Target, an ArnR1-like winged helix-turn-helix domain-containing protein from Methanosarcinaceae: MKRRSRTDIAVDILRVAMNGAKKTHIVYEVNLNFNIAQKYLEMLKEKELIRHENGIFITTDKGKVFQEMAKELKL

Starting binder, a nanobody: QLQLVESGGGLVQAGGSMRLSCAASGSVTKYIDGWHRQAPGKQRELVAAILSKRTYYDDSVKGRFTISRDNTKNTVYLQMNSLKVEDTAVYYCARYVFGDEGIMDYWGQGTQVTVSS

Predicted complex (target, then binder):
């Protein structure tokens, strides 16, 4: 069983959504429940790290930079 | 609470140079510092970011702008060289803090940079 910080979850969502993902795909791949995933997606949208178009979430250019840089913080 | 204060903006001729500073108050760990800009009628865009020794630059500024950090002064800099009229914008520094509550962002008030031909 893995313990994940909220930052780890946010970064994983950005990774999964790099080429676009439906909310259900994110829920499954990141191992979340629907309500928790919604809270993260709203936060990531507000910070302009992810965008939502026609039911698809896609990581923004800023989100791609932050996802890559944030991997160093997991250490 | 964490506060960010920009300085160094103003008017400069095309081809000139300018250095922006962003002084941070407060002590945090696990953060990314960045400079953003917003030109009139445009969306705010990421210009440069720094984490430890790793840097990022938007393609429009690569080779002309340099981001750096002085940890003893808790200050982030943006050195802007070979300035162009299209670099005219309000420049904001931002700090993204990665903590147990997720990602929090803190922003300065912005400083105007105007490049005249």
């Amino acid at each position: 069983m893995k313990r994940r910080s909220r930052t780890d979850i946010a970064v994983d969502i950005l990774r999964v959504a790099m080429n676009g993902a439906k909310k259900t795909h994110i829920v499954y791949e990141v191992n979340l429940n629907f309500n928790i995933a919604q809270k993260y997606l709203e936060m990531l949208k507000e910070k302009e790290l992810i965008r939502h178009e026609n039911g698809i979430f896609i990581t923004t250019d800023k989100g791609k930079v932050f996802q890559e840089m944030a991997k160093e913080l997991k250490l | 609470q964490l506060q960010l204060v920009e300085s160094g903006g103003g008017l400069v001729q095309a081809g000139g140079s300018m250095r922006l500073s962003c002084a941070a108050s407060g002590s945090v760990t696990k953060y990314i510092d960045g400079w953003h800009r917003q030109a009139p009628g445009k969306q705010r865009e990421l210009v440069a970011a720094i984490l430890s020794k790793r840097t990022y630059y938007d393609d429009s500024v690569k080779g002309r702008f340099t981001i750096s950090r002085d940890n003893t002064k808790n200050t982030v800099y943006l050195q802007m060289n070979s300035l162009k009229v299209e670099d005219t914008a309000v420049y904001y520094c931002a700090r993204y803090v990665f903590g147990d509550e997720g990602i929090m962002d803190y922003w300065g008030q912005g400083t105007q940079v105007t490049v005249s031909s």

The site is mostly helical. Target residues Val65, Phe66, Met69, Ala70 and Leu73 form a hydrophobic surface, met by the binder's Ile32 in CDR1, Leu46 in the framework, Ala49, Leu51 and Tyr56 in CDR2, and Tyr96 and Phe98 in CDR3. CDR3 also makes polar contacts with target Arg6, Thr7, Lys47 and Lys62, while binder Arg54 pairs with target Glu68 and Glu72.

Numbering runs sequentially along each chain, not by an antibody scheme, and residues belong to the binder unless marked as the target's. All structures and binding outcomes here are computed rather than measured. The starting binder is the first running best.

## Trial 1: Position 101

Per the model, Glu101→Asp probably leaves affinity about the same. Glu101 in CDR3 forms a salt bridge with target Arg6, which the shorter aspartate hardly reaches. The bridge therefore seems to contribute little. The running best keeps its glutamate.

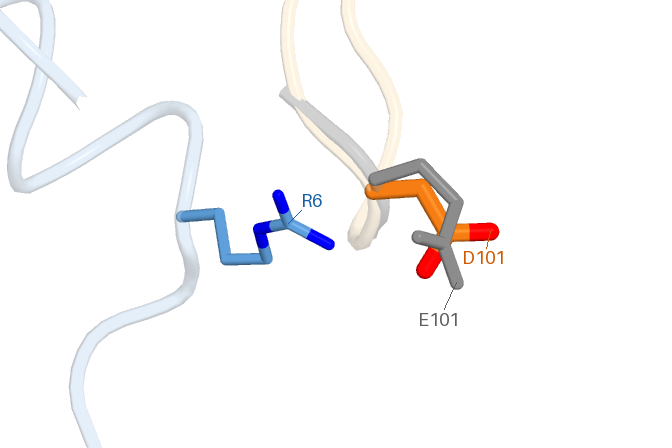
Glu101→Asp beside target Arg6, with the old side chain gray, the new one orange and the target blue. Each close-up shows one of several predicted models, with close polar atoms joined by dashes; the text follows the consensus of the predictions, so the two can differ.

## Trial 2: Positions 103 and 105

For the Ile103→Ser and Asp105→Gln variant, predicted affinity falls sharply relative to the running best. Both original CDR3 residues hold target Lys47, Ile103 through packing and a backbone hydrogen bond, Asp105 through a salt bridge. The variant cannot be placed reliably. Losing nonpolar bulk and charge may outweigh any relief of the repulsion between Asp105 and target Glu46.

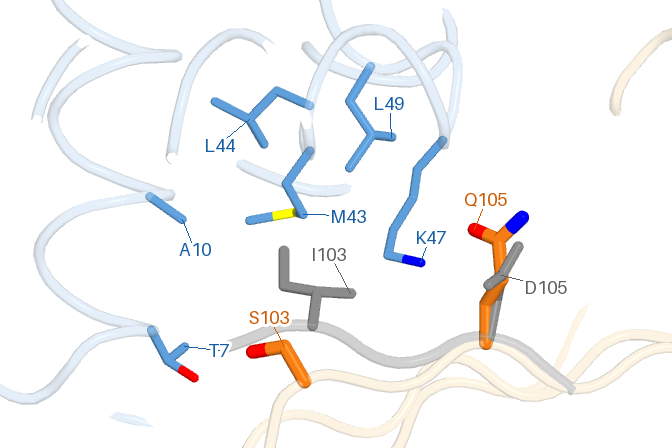
Ile103→Ser and Asp105→Gln, laid onto the earlier pose, with target Thr7, Ala10, Met43 and Lys47.

## Trial 3: Position 98

With Phe98→Ser, affinity is expected to decrease greatly. The phenylalanine ring lies against target Thr7, Ala70 and Leu73, joining two parts of the target that are distant in sequence. With a small polar serine, the model finds no dependable binding arrangement, which suggests that the ring is a hydrophobic anchor.

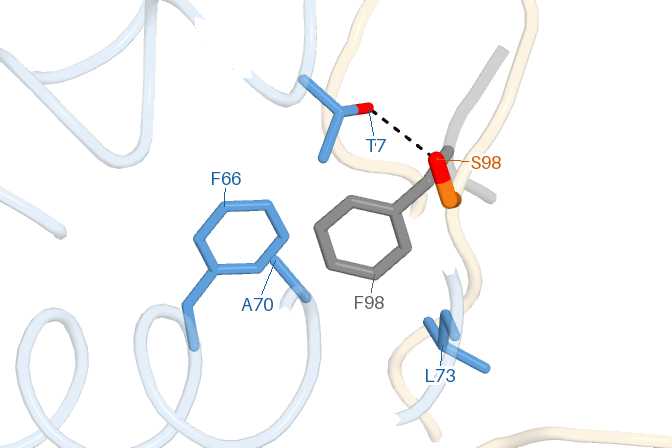
Phe98→Ser among target Thr7, Phe66, Ala70 and Leu73.

## Trial 4: Position 56

The Tyr56→Asn variant and the running best are predicted to bind about equally. Either side chain rests against target Val65, so this CDR2 contact apparently needs no ring. Elsewhere, Ile103 gains contact with target Ala10, and Glu101 loses its bridge to target Arg6. Tyr56 stays.

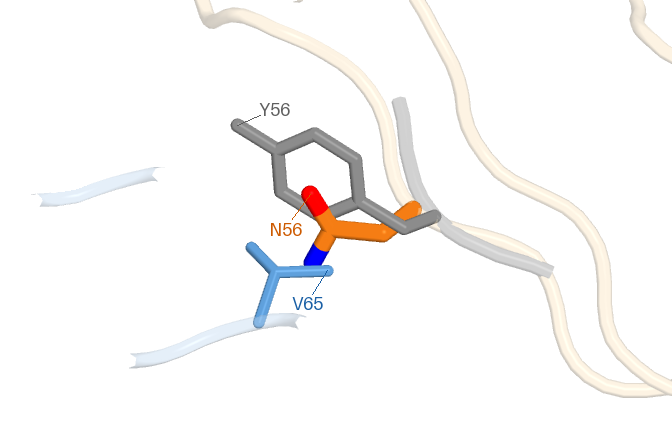
Tyr56→Asn next to target Val65.

## Trial 5: Positions 51 and 103

Relative to the running best, Leu51→Met with Ile103→Val makes the modelled interaction weaker. Leu51 originally covers target Met69 and Leu73, and Ile103 meets target Lys47. The variant's contacts are uncertain. Both mutations preserve hydrophobicity, but methionine is more flexible and valine is smaller, so shape may matter at one or both positions.

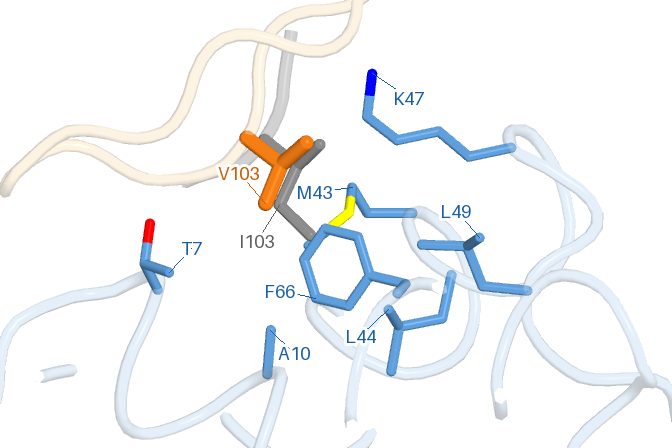
Ile103→Val with target residues including Ala10, Leu44, Lys47 and Leu49.

## Trial 6: Positions 51 and 103 again

Per the model, Leu51→Phe with Ile103→Leu probably lowers affinity a great deal. No trustworthy complex emerges. A rigid ring may fit poorly against target Met69 and Leu73, or leucine's different branching may disturb CDR3 near target Lys47 in this background. The pair does not separate these possibilities.

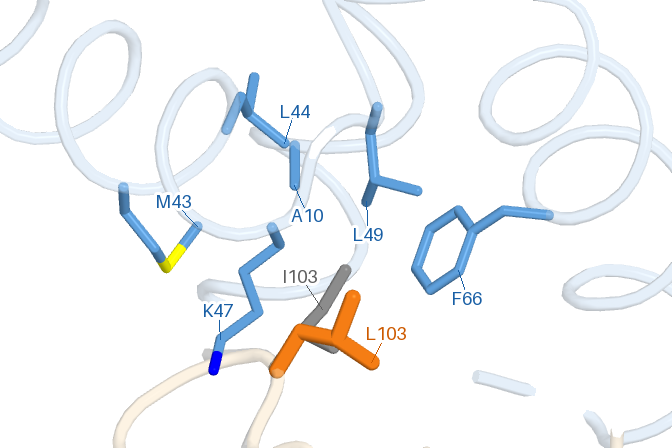
Ile103→Leu near target Ala10, Met43, Leu44 and Lys47.

## Trial 7: Positions 98 and 103

For the Phe98→Leu and Ile103→Gly variant, computed affinity falls far below that of the running best. The ring facing target Thr7, Ala70 and Leu73 gives way to a smaller group, and the side chain beside target Lys47 disappears. The binder's placement becomes uncertain, plausibly because CDR3 loses packing surface and gains flexibility.

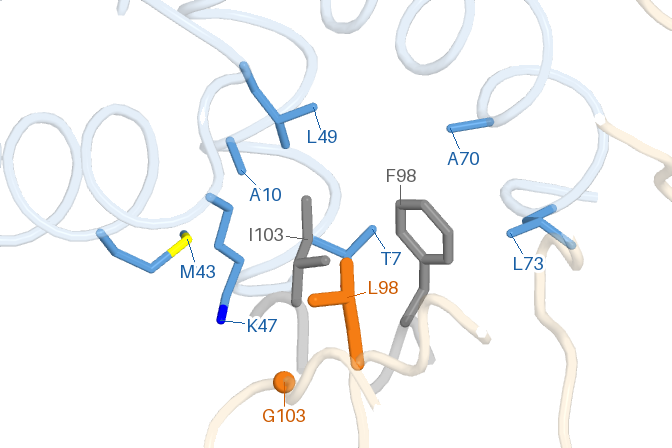
Phe98→Leu and Ile103→Gly, laid onto the earlier pose, with target Thr7, Lys47, Ala70 and Leu73.

## Trial 8: Position 100

With Asp100→Tyr, affinity is expected to increase. The aspartate only grazes target Arg6, whereas tyrosine lies against target Ser5 and makes a backbone-to-backbone hydrogen bond with that arginine. Asp105 also loses its unfavorable closeness to target Glu46. The broad ring may help by giving this part of CDR3 a surface to rest on. This variant becomes the running best.

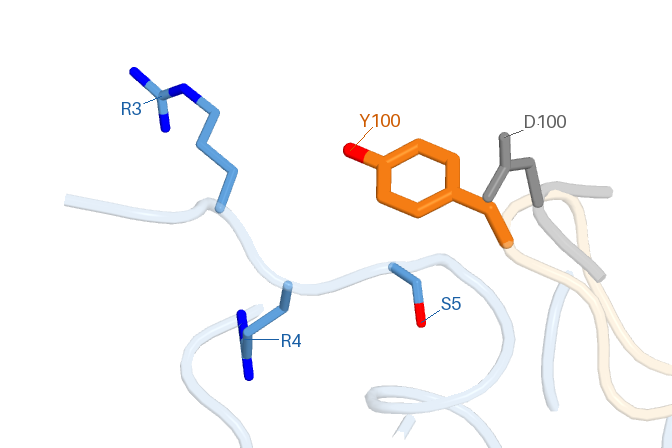
Asp100→Tyr beside target Arg3, Arg4 and Ser5.

## Trial 9: Position 96

The Tyr96→Asn variant is predicted to bind more weakly than the running best. Tyrosine contacts target Phe66 and hydrogen-bonds to target Lys62, and asparagine keeps only the first contact. In this background, the lost bond and smaller nonpolar surface seem to go uncompensated.

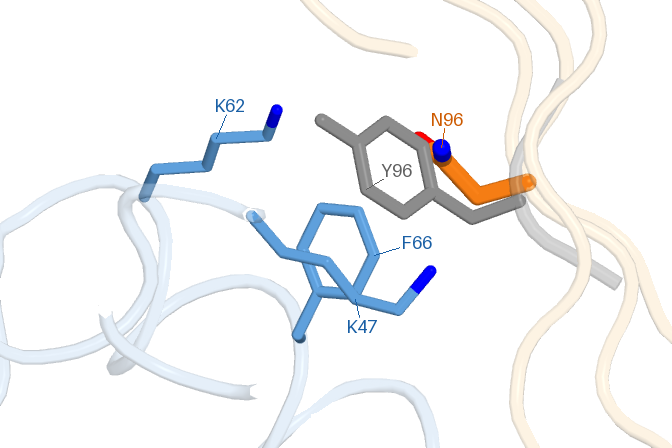
Tyr96→Asn with target Lys47, Lys62 and Phe66.

## Trial 10: Positions 96 and 101

Relative to the running best, Tyr96→Leu with Glu101→Asp weakens the predicted interaction. Leucine still meets target Phe66, but its side chain cannot hydrogen-bond to target Lys62. Residue 101 only brushes target Arg6 before and after, so position 96 shows the clearer contact change, though its effect is not isolated.

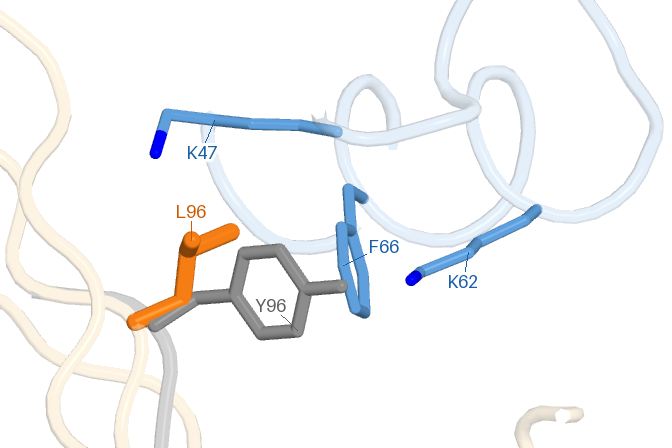
Tyr96→Leu with target Lys47, Lys62 and Phe66.

## Trial 11: Position 96 again

Per the model, Tyr96→Val probably lowers affinity severely. The variant has no convincing position on the target. Valine is short and branches close to the backbone, so it may reach target Phe66 poorly while also giving up the bond to target Lys62. Hydrophobicity alone appears insufficient here.

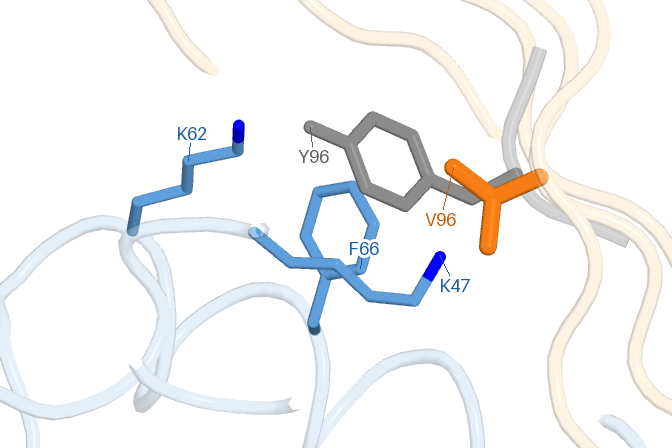
Tyr96→Val with target Lys47, Lys62 and Phe66.

## Trial 12: Positions 30 and 101

For the Lys30→Asn and Glu101→Asp variant, predicted affinity rises relative to the running best. In CDR1, Asn30 keeps lysine's contact with target Leu73 and adds a hydrogen bond to the backbone of target Lys74, a role that suits a short amide. Residue 101 remains marginal to target Arg6, and Arg54 loses its bridge to target Glu68. Glu101→Asp alone is neutral in trial 1, which points to Asn30, although the background differs. Both mutations are carried forward.

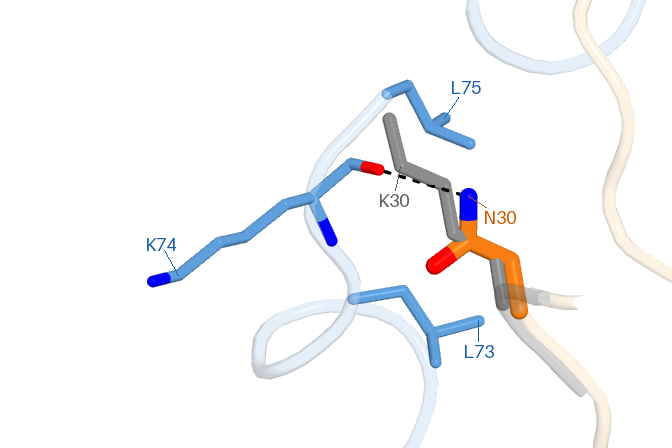
Lys30→Asn beside target Leu73, Lys74 and Leu75.

## Trial 13: Positions 50 and 100

With Ile50→Trp and Tyr100→Asp, affinity is expected to decrease. Residue 50 in CDR2 scarcely meets target Met69 in either form. Asp100 retains the backbone bond to target Arg6 but loses target Ser5, consistent with a role for the ring itself. Arg54 gains packing against target Glu72, while Tyr96 loses contacts with target Lys47 and Leu49, and Asp105 stops packing against that lysine. Either mutation could cause these wider shifts.

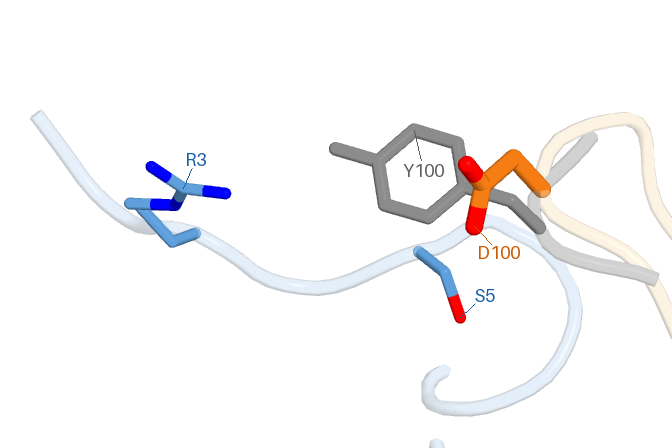
Tyr100→Asp near target Arg3 and Ser5.

## Trial 14: Positions 96 and 103

The Tyr96→Leu and Ile103→Leu variant is predicted to bind more tightly than the running best. Leu96 keeps target Phe66 but gives up tyrosine's contacts with target Lys47, Leu49 and Lys62. Leu103 still leans on target Lys47, trading the backbone hydrogen bond for packing against target Thr7 and Ala10. Phe98 now reaches target Val11, and Arg54 settles against target Glu72.

Each leucine has already appeared in a lower-ranked variant with a different partner. Together they may let CDR3 repack well enough to offset the lost hydrogen bonds. Both join the running best.

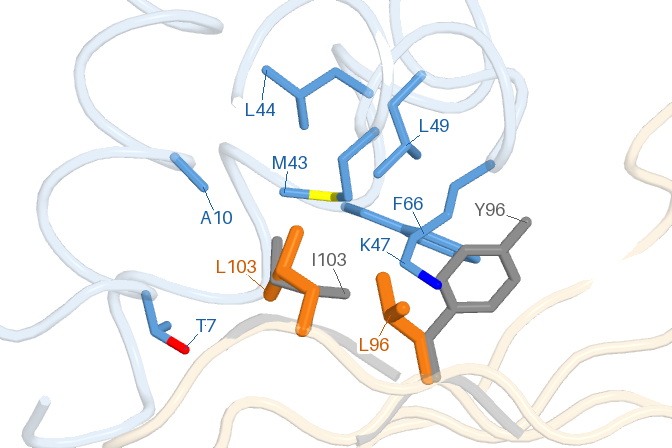
Tyr96→Leu and Ile103→Leu among target Thr7, Ala10, Lys47, Leu49 and Phe66.

## Trial 15: Positions 51 and 100

Relative to the running best, Leu51→Gly with Tyr100→Leu makes the modelled interaction much weaker. Glycine gives up leucine's packing against target Met69 and Leu73, and Leu100 forms no lasting contact where tyrosine engages target Ser5 and Arg6. Leu46 also loses target Lys62. A new backbone hydrogen bond from Lys53 to target Glu72 apparently cannot make up for losses in two loops.

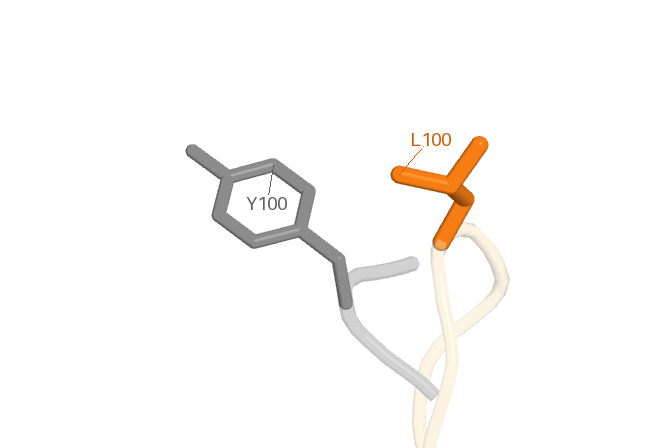
Tyr100→Leu, with the old binder laid onto the new pose and no target residue close enough to draw.

## Trial 16: Positions 96 and 102

Per the model, Leu96→Phe with Gly102→Thr probably lowers affinity drastically. In the running best, Leu96 touches target Phe66 and the Gly102 backbone bonds to target Thr7. The variant's arrangement is unreliable. The ring may crowd the repacked loop, or threonine may resist a backbone conformation that glycine allows.

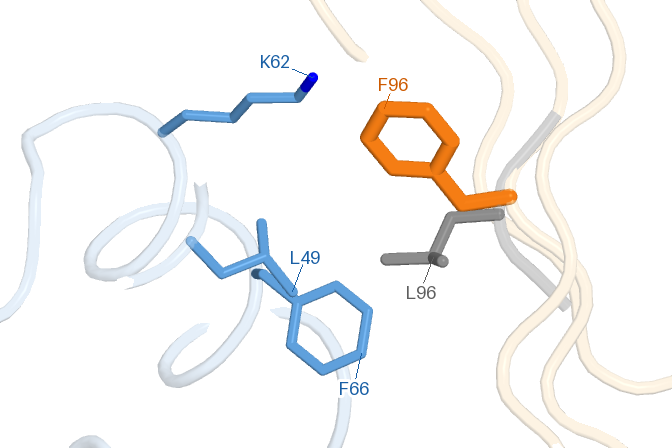
Leu96→Phe with target Leu49, Lys62 and Phe66.

## Trial 17: Positions 54 and 103

For the Arg54→Val and Leu103→Phe variant, computed affinity falls steeply relative to the running best. Valine cannot reproduce arginine's salt bridges to target Glu68 and Glu72, and phenylalanine may be too bulky for leucine's place by target Thr7, Ala10 and Lys47. Without a credible model of the complex, either explanation remains possible.

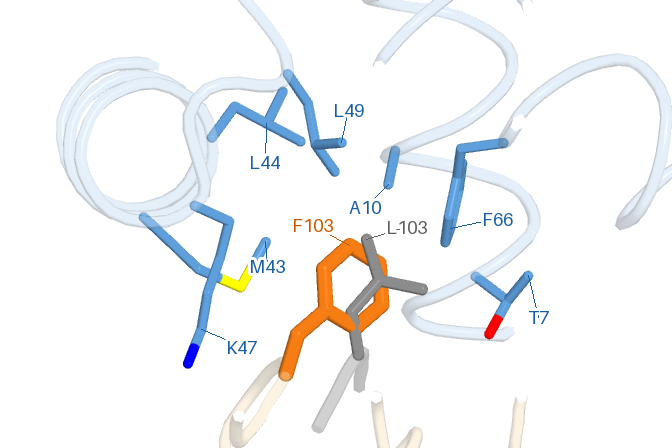
Leu103→Phe among target Thr7, Ala10, Leu44 and Lys47.

## The resulting design

The overall best is the variant from trial 14: QLQLVESGGGLVQAGGSMRLSCAASGSVTNYIDGWHRQAPGKQRELVAAILSKRTYYDDSVKGRFTISRDNTKNTVYLQMNSLKVEDTAVYYCARLVFGYDGLMDYWGQGTQVTVSS

It carries Lys30→Asn, Tyr96→Leu, Asp100→Tyr, Glu101→Asp and Ile103→Leu. Its interface is modelled with confidence, and it is predicted to bind far better than the starting binder.

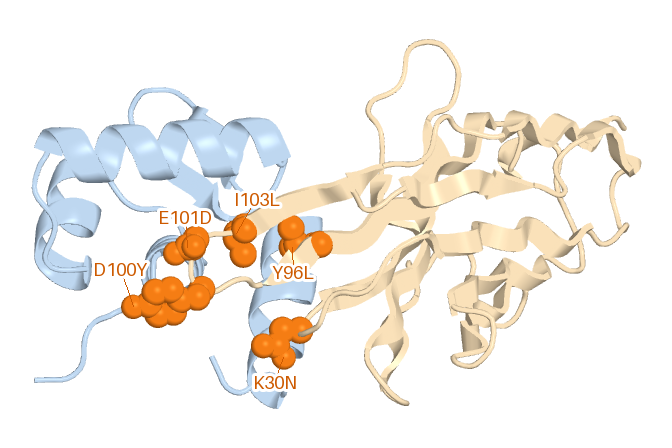
The whole final complex, with the target pale blue, the binder pale orange and the side chains that differ from the start as orange spheres.

## What this target wants

The predictions favor a closely fitted hydrophobic center. Phe98 supplies a large ring against target Thr7, Val11, Ala70, Leu73 and Leu75. Leucines at 96 and 103 are favored as a pair, while Ile32, Leu46, Ala49 and Leu51 cover the target's nonpolar surface from Val65 to Leu73.

Around this center, the favored design places tyrosine at 100 against target Ser5, glycines at 99 and 102 with their backbones bonded to target Thr7, and asparagine at 30 beside target Leu73, although its bond to target Lys74 does not appear in the final model. Charges are matched by Arg54 with target Glu68 and Glu72, Arg44 with target Glu48, and Asp105 with target Lys47. Positions 56 and 101 tolerate the single mutations tried.

The predictions disfavor serine at 98 and asparagine or valine at 96. Less directly, since the evidence comes from paired mutations, they argue against replacing Leu51, Arg54, Gly102 or Asp105, and against making residue 103 smaller or aromatic.